How can a small protein cover exposed hydrophobic side chains while also accommodating the charged and polar groups around them? That is the problem posed by this site on a putative endonuclease from Pseudomonadota, where strands bearing leucine, isoleucine and valine lie among lysines, asparagines and a loop phenylalanine. The binder is a 63-residue minibinder that meets the site with an N-terminal loop and two helices.

Target sequence: MVNKFHSILLFISLLFSCTAYANTISGLVIKISDGDTLTILTKDNVQLKIRLSEIDAPEKKQPFGNKSKQSLSNLCFNKVAIVDILKIDRYGRSVGRVKCDNVDANEYQVKNGLAWVYDKYVTDHSLYALQEQAKSKGIGLWSEKSPIPPWIFRHN

Starting binder sequence: SQSIGEFFSLEQLQDILRRVEAEQRRAHAAAENPSEDEADDSRDREFFMAVLRREIAKAEAAQ

Folding the sequences together gives this model.
């Protein structure tokens, strides 16, 4: 009986492994660090630092850095957010998609020209469409004559 | 869609407030000339405490 469950356990383990990588969590946004980073407080009293996936906001000292931070704050600060955690990065941050008041914060920042799409392999191609729309309308950081990506700015 | 008062119980709101108040007292005691980041954090804590006190008052009035 026990040994005959080996194949069933492996099959159940495979299915469970697929579902175990999906992680949706809710928490009160208690801090906005910049235009792509916030902290939530969960019902279990755990503080989690969340990096908004697939985007990169201007640095604090870049043009639109403070406006990007303020935009995320207006959307999310002191609200209960829903976070789909995709991975943990090498710095220990939870990387994911964030919704505040049913608004996708990752999309909101790109749509308003307050963050770049930044990922060599993007799973949400709608982010590129939002970025191109913001560029064409000269919105936010795209109003700058020669906007510098944050990943370039960090090396100066 | 979910408000702070719907997400946390009254006892949780009171506990969060006590911890944030303690953090604010420690921050004030630690530095006479805070950095810009510490000053921003202090203003955020003051705003958050005001929100928590309002939600606690609402929850108490509803009992």
């Amino acid at each position: 009986m026990v040994n005959k469950f080996h194949s069933i356990l492996l099959f159940i383990s495979l299915l469970f492994s697929c579902t175990a990588y999906a992680n949706t969590i809710s928490g009160l946004v208690i801090k906005i660090s910049d235009g792509d980073t916030l902290t939530i407080l969960t019902k279990d009293n755990v503080q989690l630092k969340i990096r908004l996936s697939e985007i990169d906001a201007p640095e604090k000292k870049q043009p639109f850095g403070n406006k990007s931070k303020q935009s995320l704050s207006n959307l999310c600060f002191n609200k209960v957010a829903i976070v789909d955690i995709l991975k943990i990065d090498r710095y220990g941050r939870s990387v994911g998609r964030v919704k505040c008041d049913n608004v996708d914060a990752n999309e909101y920042q790109v749509k308003n020209g307050l963050a770049w799409v930044y990922d060599k392999y993007v799973t949400d191609h709608s982010l590129y469409a939002l970025q191109e729309q913001a560029k064409s309308k000269g919105i936010g950081l795209w109003s700058e004559k020669s906007p510098i990506p944050p990943w370039i700015f960090r090396h100066n | 869609s979910q408000s702070i008062g719907e997400f946390f119980s009254l006892e949780q709101l009171q506990d969060i407030l006590r911890r944030v108040e303690a953090e604010q007292r420690r921050a004030h005691a630690a530095a006479e000339n805070p950095s810009e980041d510490e000053a921003d954090d202090s203003r955020d804590r003051e705003f958050f405490m005001a929100v928590l006190r309002r939600e606690i008052a609402k929850a108490e009035a509803a009992q």

All structures and binding changes described here are computational predictions, not experimental observations. Each trial makes a mutation in the current lead, the best design up to that point, and is judged against it.

## Trial 1: I4E

What is the effect of I4E on binding?

Prediction: Negative, and strongly so. Ile4, in the binder's N-terminal loop, rests against target Leu28 and Asn78. With glutamate there, no reliable bound structure emerges. A likely reason is the cost of drawing a charged group out of water to sit beside a leucine.

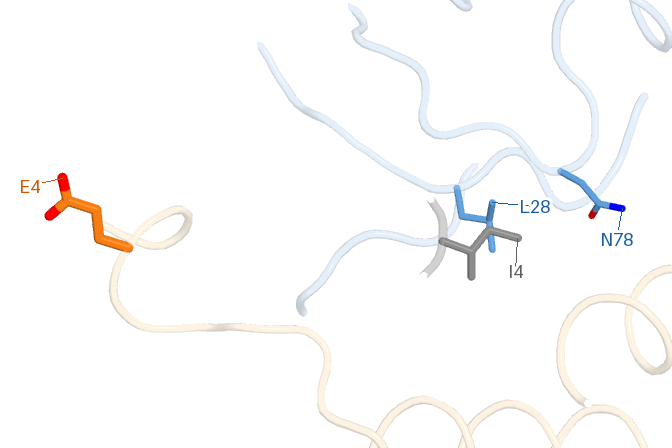
I4E overlaid on the earlier design's pose near target Leu28 and Asn78, with the old side chain gray, the new one orange and target residues blue. Only one of the repeated predictions is pictured each time, with dashes for its possible hydrogen bonds; a bond that most other predictions lack is treated as absent in the text.

## Trial 2: R19Y

Does R19Y help, hurt or make no difference?

Prediction: It hurts badly. Arg19, in the binder's first helix, hydrogen-bonds to target Asn45, and the tyrosine variant cannot be placed on the target with confidence. Tyrosine can also donate a hydrogen bond, but its rigid ring may not deliver the donor where flexible arginine does.

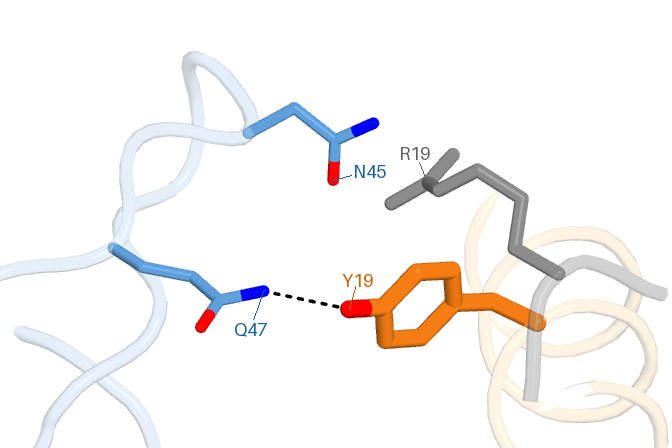
R19Y beside target Asn45 and Gln47.

## Trial 3: D44S

Does D44S compromise binding relative to the current lead?

Prediction: Yes, it does. Asp44, in the binder's second helix, lies against target Phe77, whereas serine only grazes that ring. The shorter side chain probably gives up useful packing.

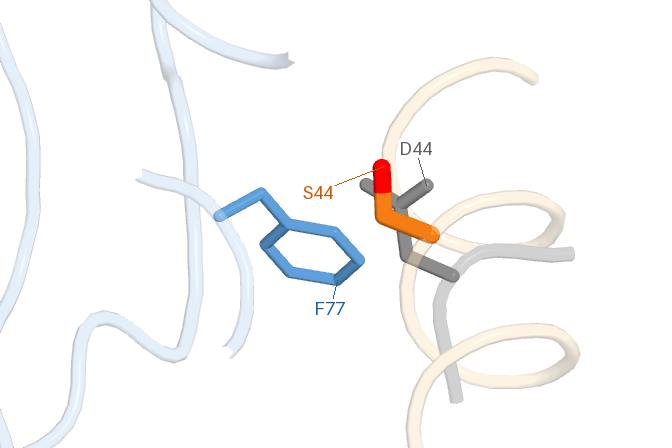
D44S beside target Phe77.

## Trial 4: R19L

Is R19L likely to harm binding?

Prediction: Yes, severely. Leucine suits a helix, but its side chain cannot replace the hydrogen bond from binder Arg19 to target Asn45, and the modelled complex becomes uncertain. Together with the tyrosine result, this suggests a need for arginine's reach, charge or hydrogen-bonding geometry.

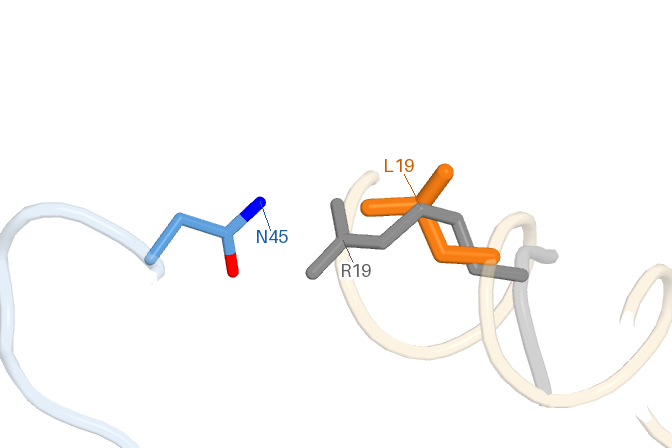
R19L next to target Asn45.

## Trial 5: I4L

Which binds more strongly, the I4L variant or the current lead?

Prediction: The current lead, by a wide margin. Leucine is as large and about as hydrophobic as the isoleucine that touches target Leu28 and Asn78, yet it yields no convincing binding mode. Charge therefore cannot explain both losses at this position. Isoleucine branches closer to the backbone, which may matter for the fit or for the shape of the binder's loop.

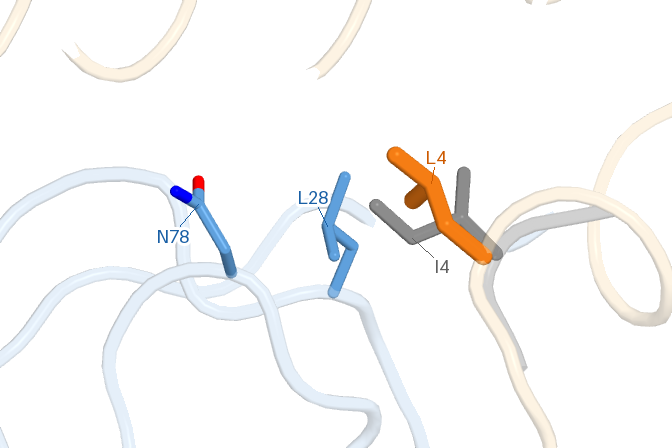
I4L with target Leu28 and Asn78.

## Trial 6: F47R

Is there any binding penalty from F47R?

Prediction: None; it brings a large bonus. Phe47, in the binder's second helix, leans on target Phe77. Arginine keeps that contact and adds a hydrogen bond to target Ser73, while binder Val51 comes to rest on target Asn78. Arginine plausibly suits this spot because it can lie along an aromatic ring and still offer its polar tip to a hydroxyl. F47R is carried forward.

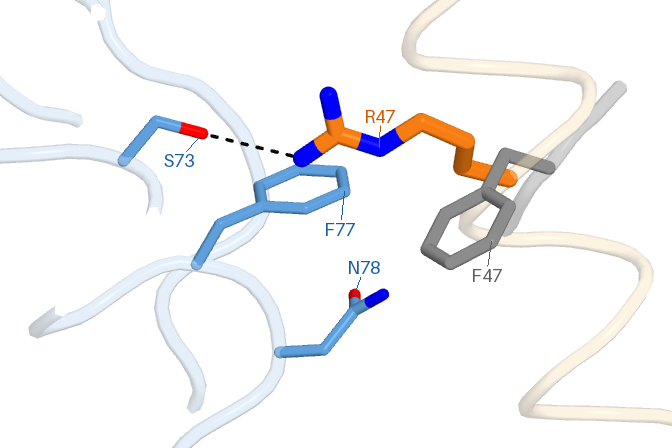
F47R among target Ser73, Phe77 and Asn78.

## Trial 7: Q2M

What is the effect of Q2M on binding?

Prediction: Neutral. Gln2, near the start of the binder's loop, sits against target Val80, and methionine hardly touches it. A greasier side chain seems to offer nothing here, perhaps because the chain end is mobile. The current lead keeps Gln2.

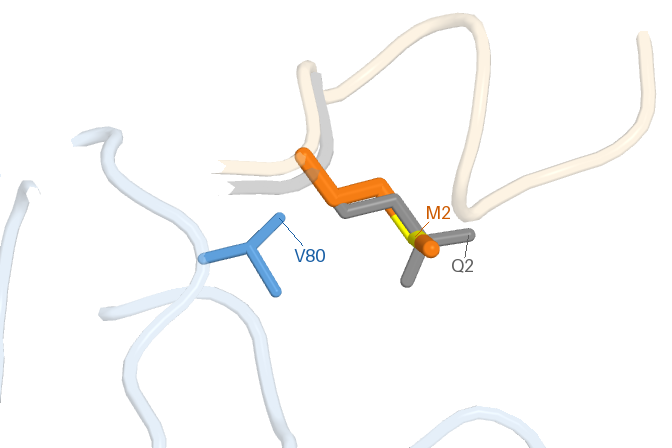
Q2M near target Val80.

## Trial 8: E36D

How does E36D rate: helpful, harmful or neutral?

Prediction: Neutral. Glu36, in the binder's second helix, only brushes target Lys60, and the shorter aspartate makes no lasting contact with the target. The charge is preserved and there appears to be little to lose. Glu36 stays.

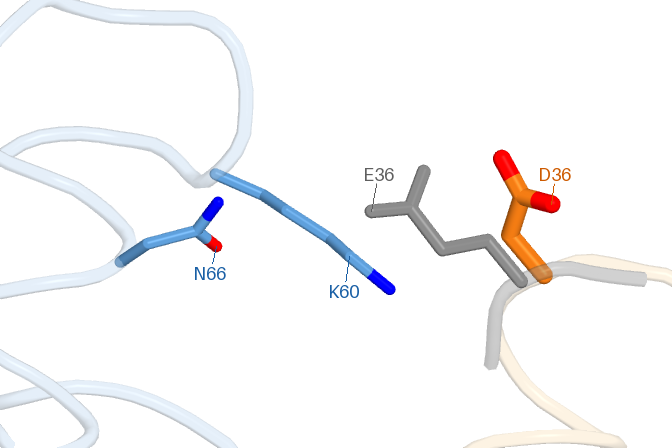
E36D with target Lys60 and Asn66.

## Trial 9: F7N

Does F7N weaken binding compared with the current lead?

Prediction: Yes, greatly. Phe7, in the binder's loop, spreads over target Ser26, Gly27, Thr42, Lys43 and Val80. The asparagine variant has no dependable placement. A broad ring can cover the backbone exposed at a glycine along with neighbouring side chains, a job that a small polar amide probably cannot do.

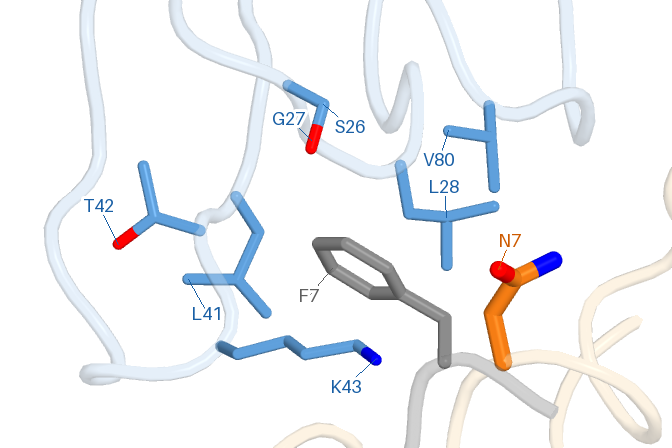
F7N with target Ser26, Gly27, Leu28, Leu41, Thr42, Lys43 and Val80.

## Trial 10: D44A

Is D44A likely to be harmful to binding?

Prediction: Yes, very harmful. Binder Asp44 still contacts target Phe77 in the current lead, and trimming it to a methyl group leaves the bound arrangement in doubt. Alanine generally stabilizes helices, so lost reach or polarity is the likelier cause. That reading also fits serine, which is shorter than aspartate too.

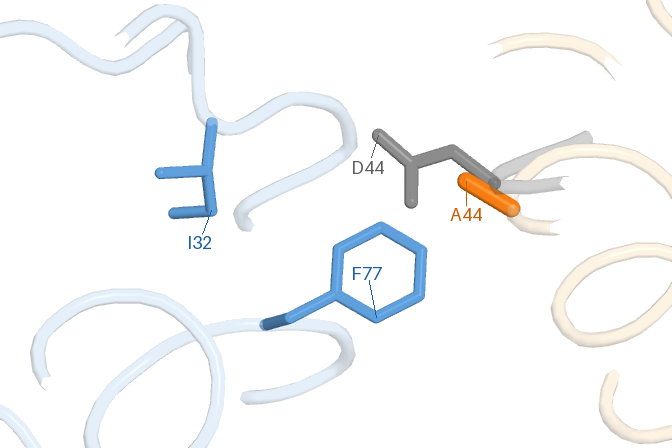
D44A beside target Ile32 and Phe77.

## Trial 11: I16W

How does I16W rank against the current lead?

Prediction: The current lead binds far more strongly. Ile16, in the binder's first helix, nestles against target Leu41. Tryptophan retains that contact and both touches and hydrogen-bonds to target Asn45, but binder Arg19 loses its own bond to Asn45. The bulky ring may be displacing a more valuable partner, so new contacts need not mean a better interface.

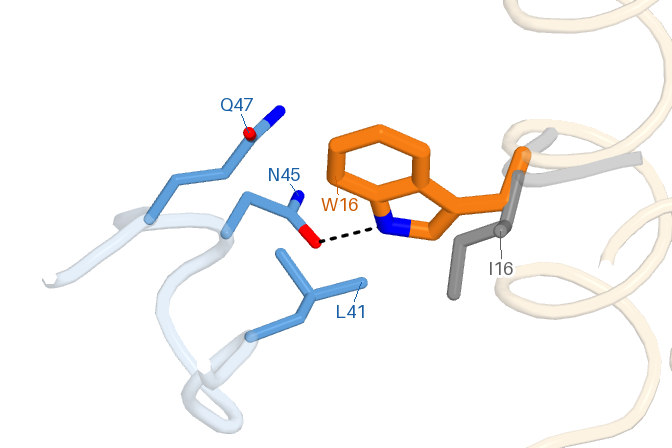
I16W among target Leu41, Asn45 and Gln47.

## Trial 12: I16F

Does I16F carry a binding penalty?

Prediction: Yes, a heavy one. Phenylalanine meets target Leu41 just as isoleucine does, so the contacts do not explain the loss. Since both aromatic replacements fare poorly, the position may prefer a compact aliphatic shape, and disturbing binder Arg19 may be only part of tryptophan's problem.

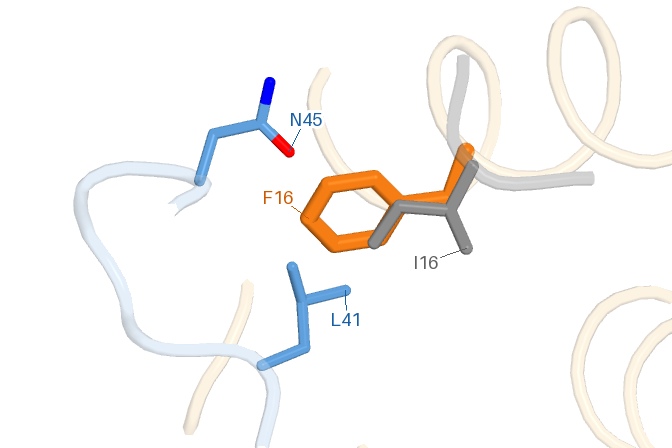
I16F near target Leu41 and Asn45.

## Trial 13: V51N

What effect does V51N have on binding?

Prediction: Neutral. Val51, in the binder's second helix, touches target Asn78, and asparagine does the same. Against this polar partner, either a small hydrophobic group or a small amide seems acceptable. The current lead retains valine.

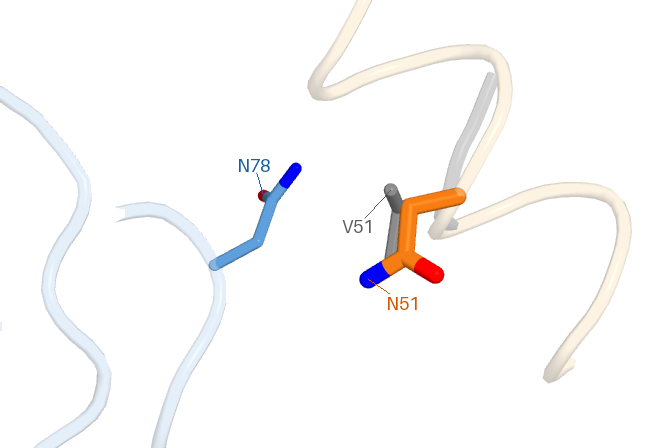
V51N next to target Asn78.

## Trial 14: F8L

Does F8L help, hurt or leave binding unchanged?

Prediction: It hurts a great deal. Phe8, in the binder's loop, spans target Leu28 and Leu41. Leucine loses Leu41 and barely reaches Leu28. Hydrophobic character alone appears insufficient, and bridging these strand residues probably takes the length and breadth of the ring.

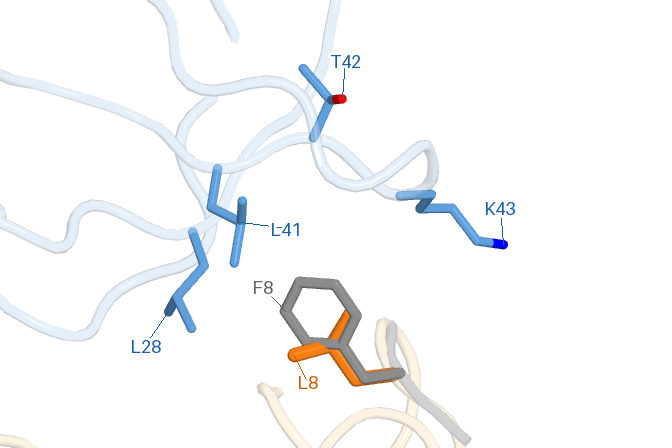
F8L with target Leu28, Leu41, Thr42 and Lys43.

## Trial 15: F48L

Does F48L compromise binding relative to the current lead?

Prediction: No, it is a large improvement. Phe48, in the binder's second helix, contacts target Leu28 and Ile30, whereas leucine contacts only Ile30. Elsewhere, binder Glu36 gains a salt bridge to target Lys60. The smaller side chain may let the helix settle more comfortably, though the contacts alone do not establish this. The same substitution that is costly at binder position 8 is favorable here, and F48L joins F47R in the current lead.

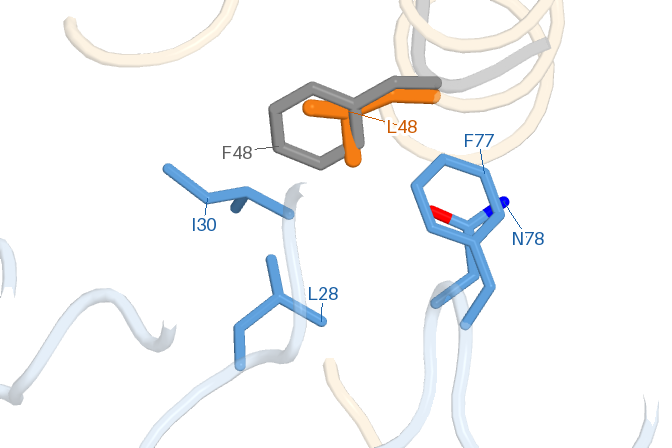
F48L among target Leu28, Ile30, Phe77 and Asn78.

## Trial 16: D40W

Is D40W likely to damage binding?

Prediction: No, it is likely neutral. Asp40, in the binder's second helix, forms a salt bridge with target Lys69. Tryptophan instead lies against target Gln70 and Ser73 and hydrogen-bonds to the serine. Binder Asp37 takes up packing and a salt bridge with Lys69, and binder Glu36 trades its bridge to target Lys60 for a hydrogen bond to Gln70.

Meanwhile, binder Arg47 and Leu48 lose their packing against target Phe77 and Ile30, respectively. The gains and losses seem to cancel, and the mutation is not kept.

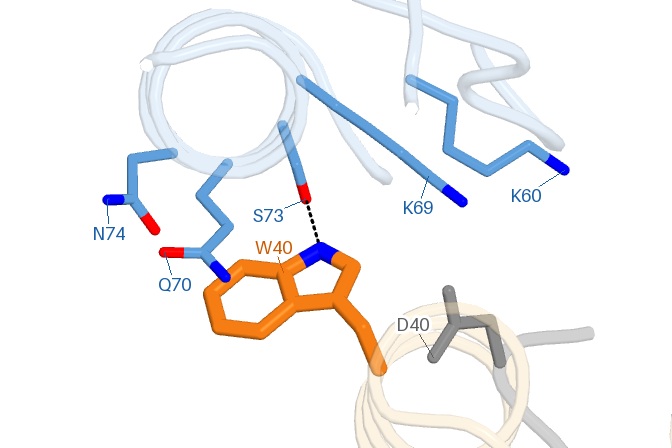
D40W with target Lys60, Lys69, Gln70, Ser73 and Asn74.

## Trial 17: D44Q

Which binds the target more strongly, the D44Q variant or the current lead?

Prediction: The variant appears stronger. Glutamine preserves the contact that binder Asp44 makes with target Phe77, adds packing against target Lys31 and hydrogen-bonds to the backbone of target Ile32. Its extra methylene probably brings the amide within reach of that backbone, consistent with the poorer results for short serine and alanine. The gain comes even though binder Glu36 loses its salt bridge to target Lys60. D44Q is kept.

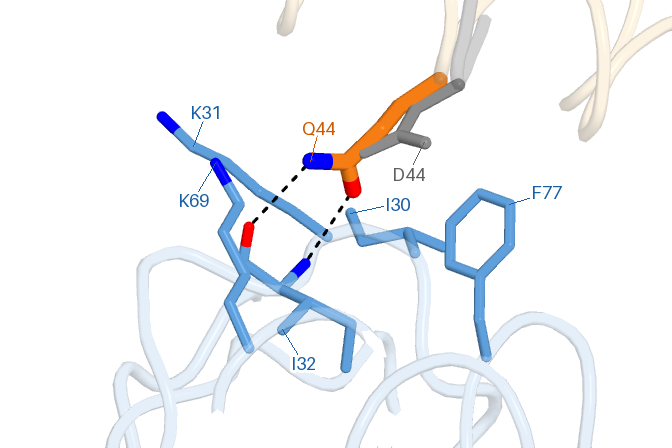
D44Q among target Ile30, Lys31, Ile32, Lys69 and Phe77.

## What this target wants from a binder

The best design in the series is D44Q/F47R/F48L. It is predicted to bind far better than the starting design, and its interface is modelled with confidence.

Final binder sequence: SQSIGEFFSLEQLQDILRRVEAEQRRAHAAAENPSEDEADDSRQRERLMAVLRREIAKAEAAQ

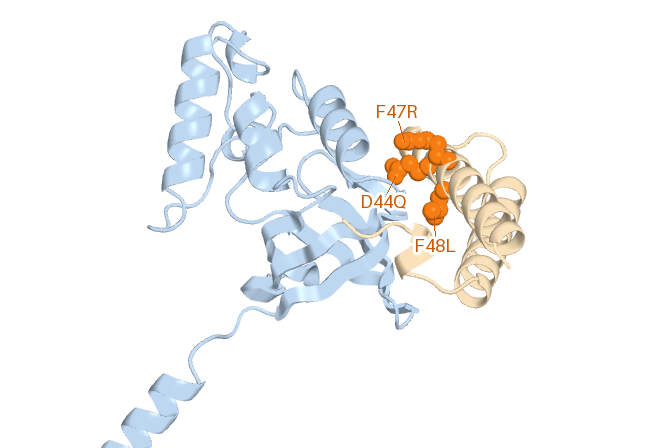
The whole final complex, with the target pale blue, the binder pale orange and the side chains of D44Q/F47R/F48L as orange spheres.

On the target's strands, the predictions favor hydrophobic side chains of particular shapes: binder Ile4 against Leu28, Phe7 over the surface around Gly27 and Val80, Phe8 across Leu28 and Leu41, and Ile16 against Leu41. Beside this patch, they favor binder Arg19 as the hydrogen-bond partner of target Asn45.

In the binder's second helix, they favor long side chains that combine packing with a hydrogen bond. Gln44 and Arg47 both touch target Phe77 while reaching the target's Ile32 backbone and Ser73, respectively. At binder position 48, leucine against target Ile30 is preferred to phenylalanine. Binder Asp37, Asp40 and Asp41 pair with target Lys60, Lys69 and Lys31, although only Asp40 is tested, and tryptophan replaces it without a clear predicted change. Binder positions 2, 36 and 51 also tolerate the replacements tried.

The predictions argue against shrinking binder positions 7, 8 or 44, putting an aromatic ring at 16, exchanging Arg19 for tyrosine or leucine, and replacing Ile4 with glutamate or even with its own isomer, leucine.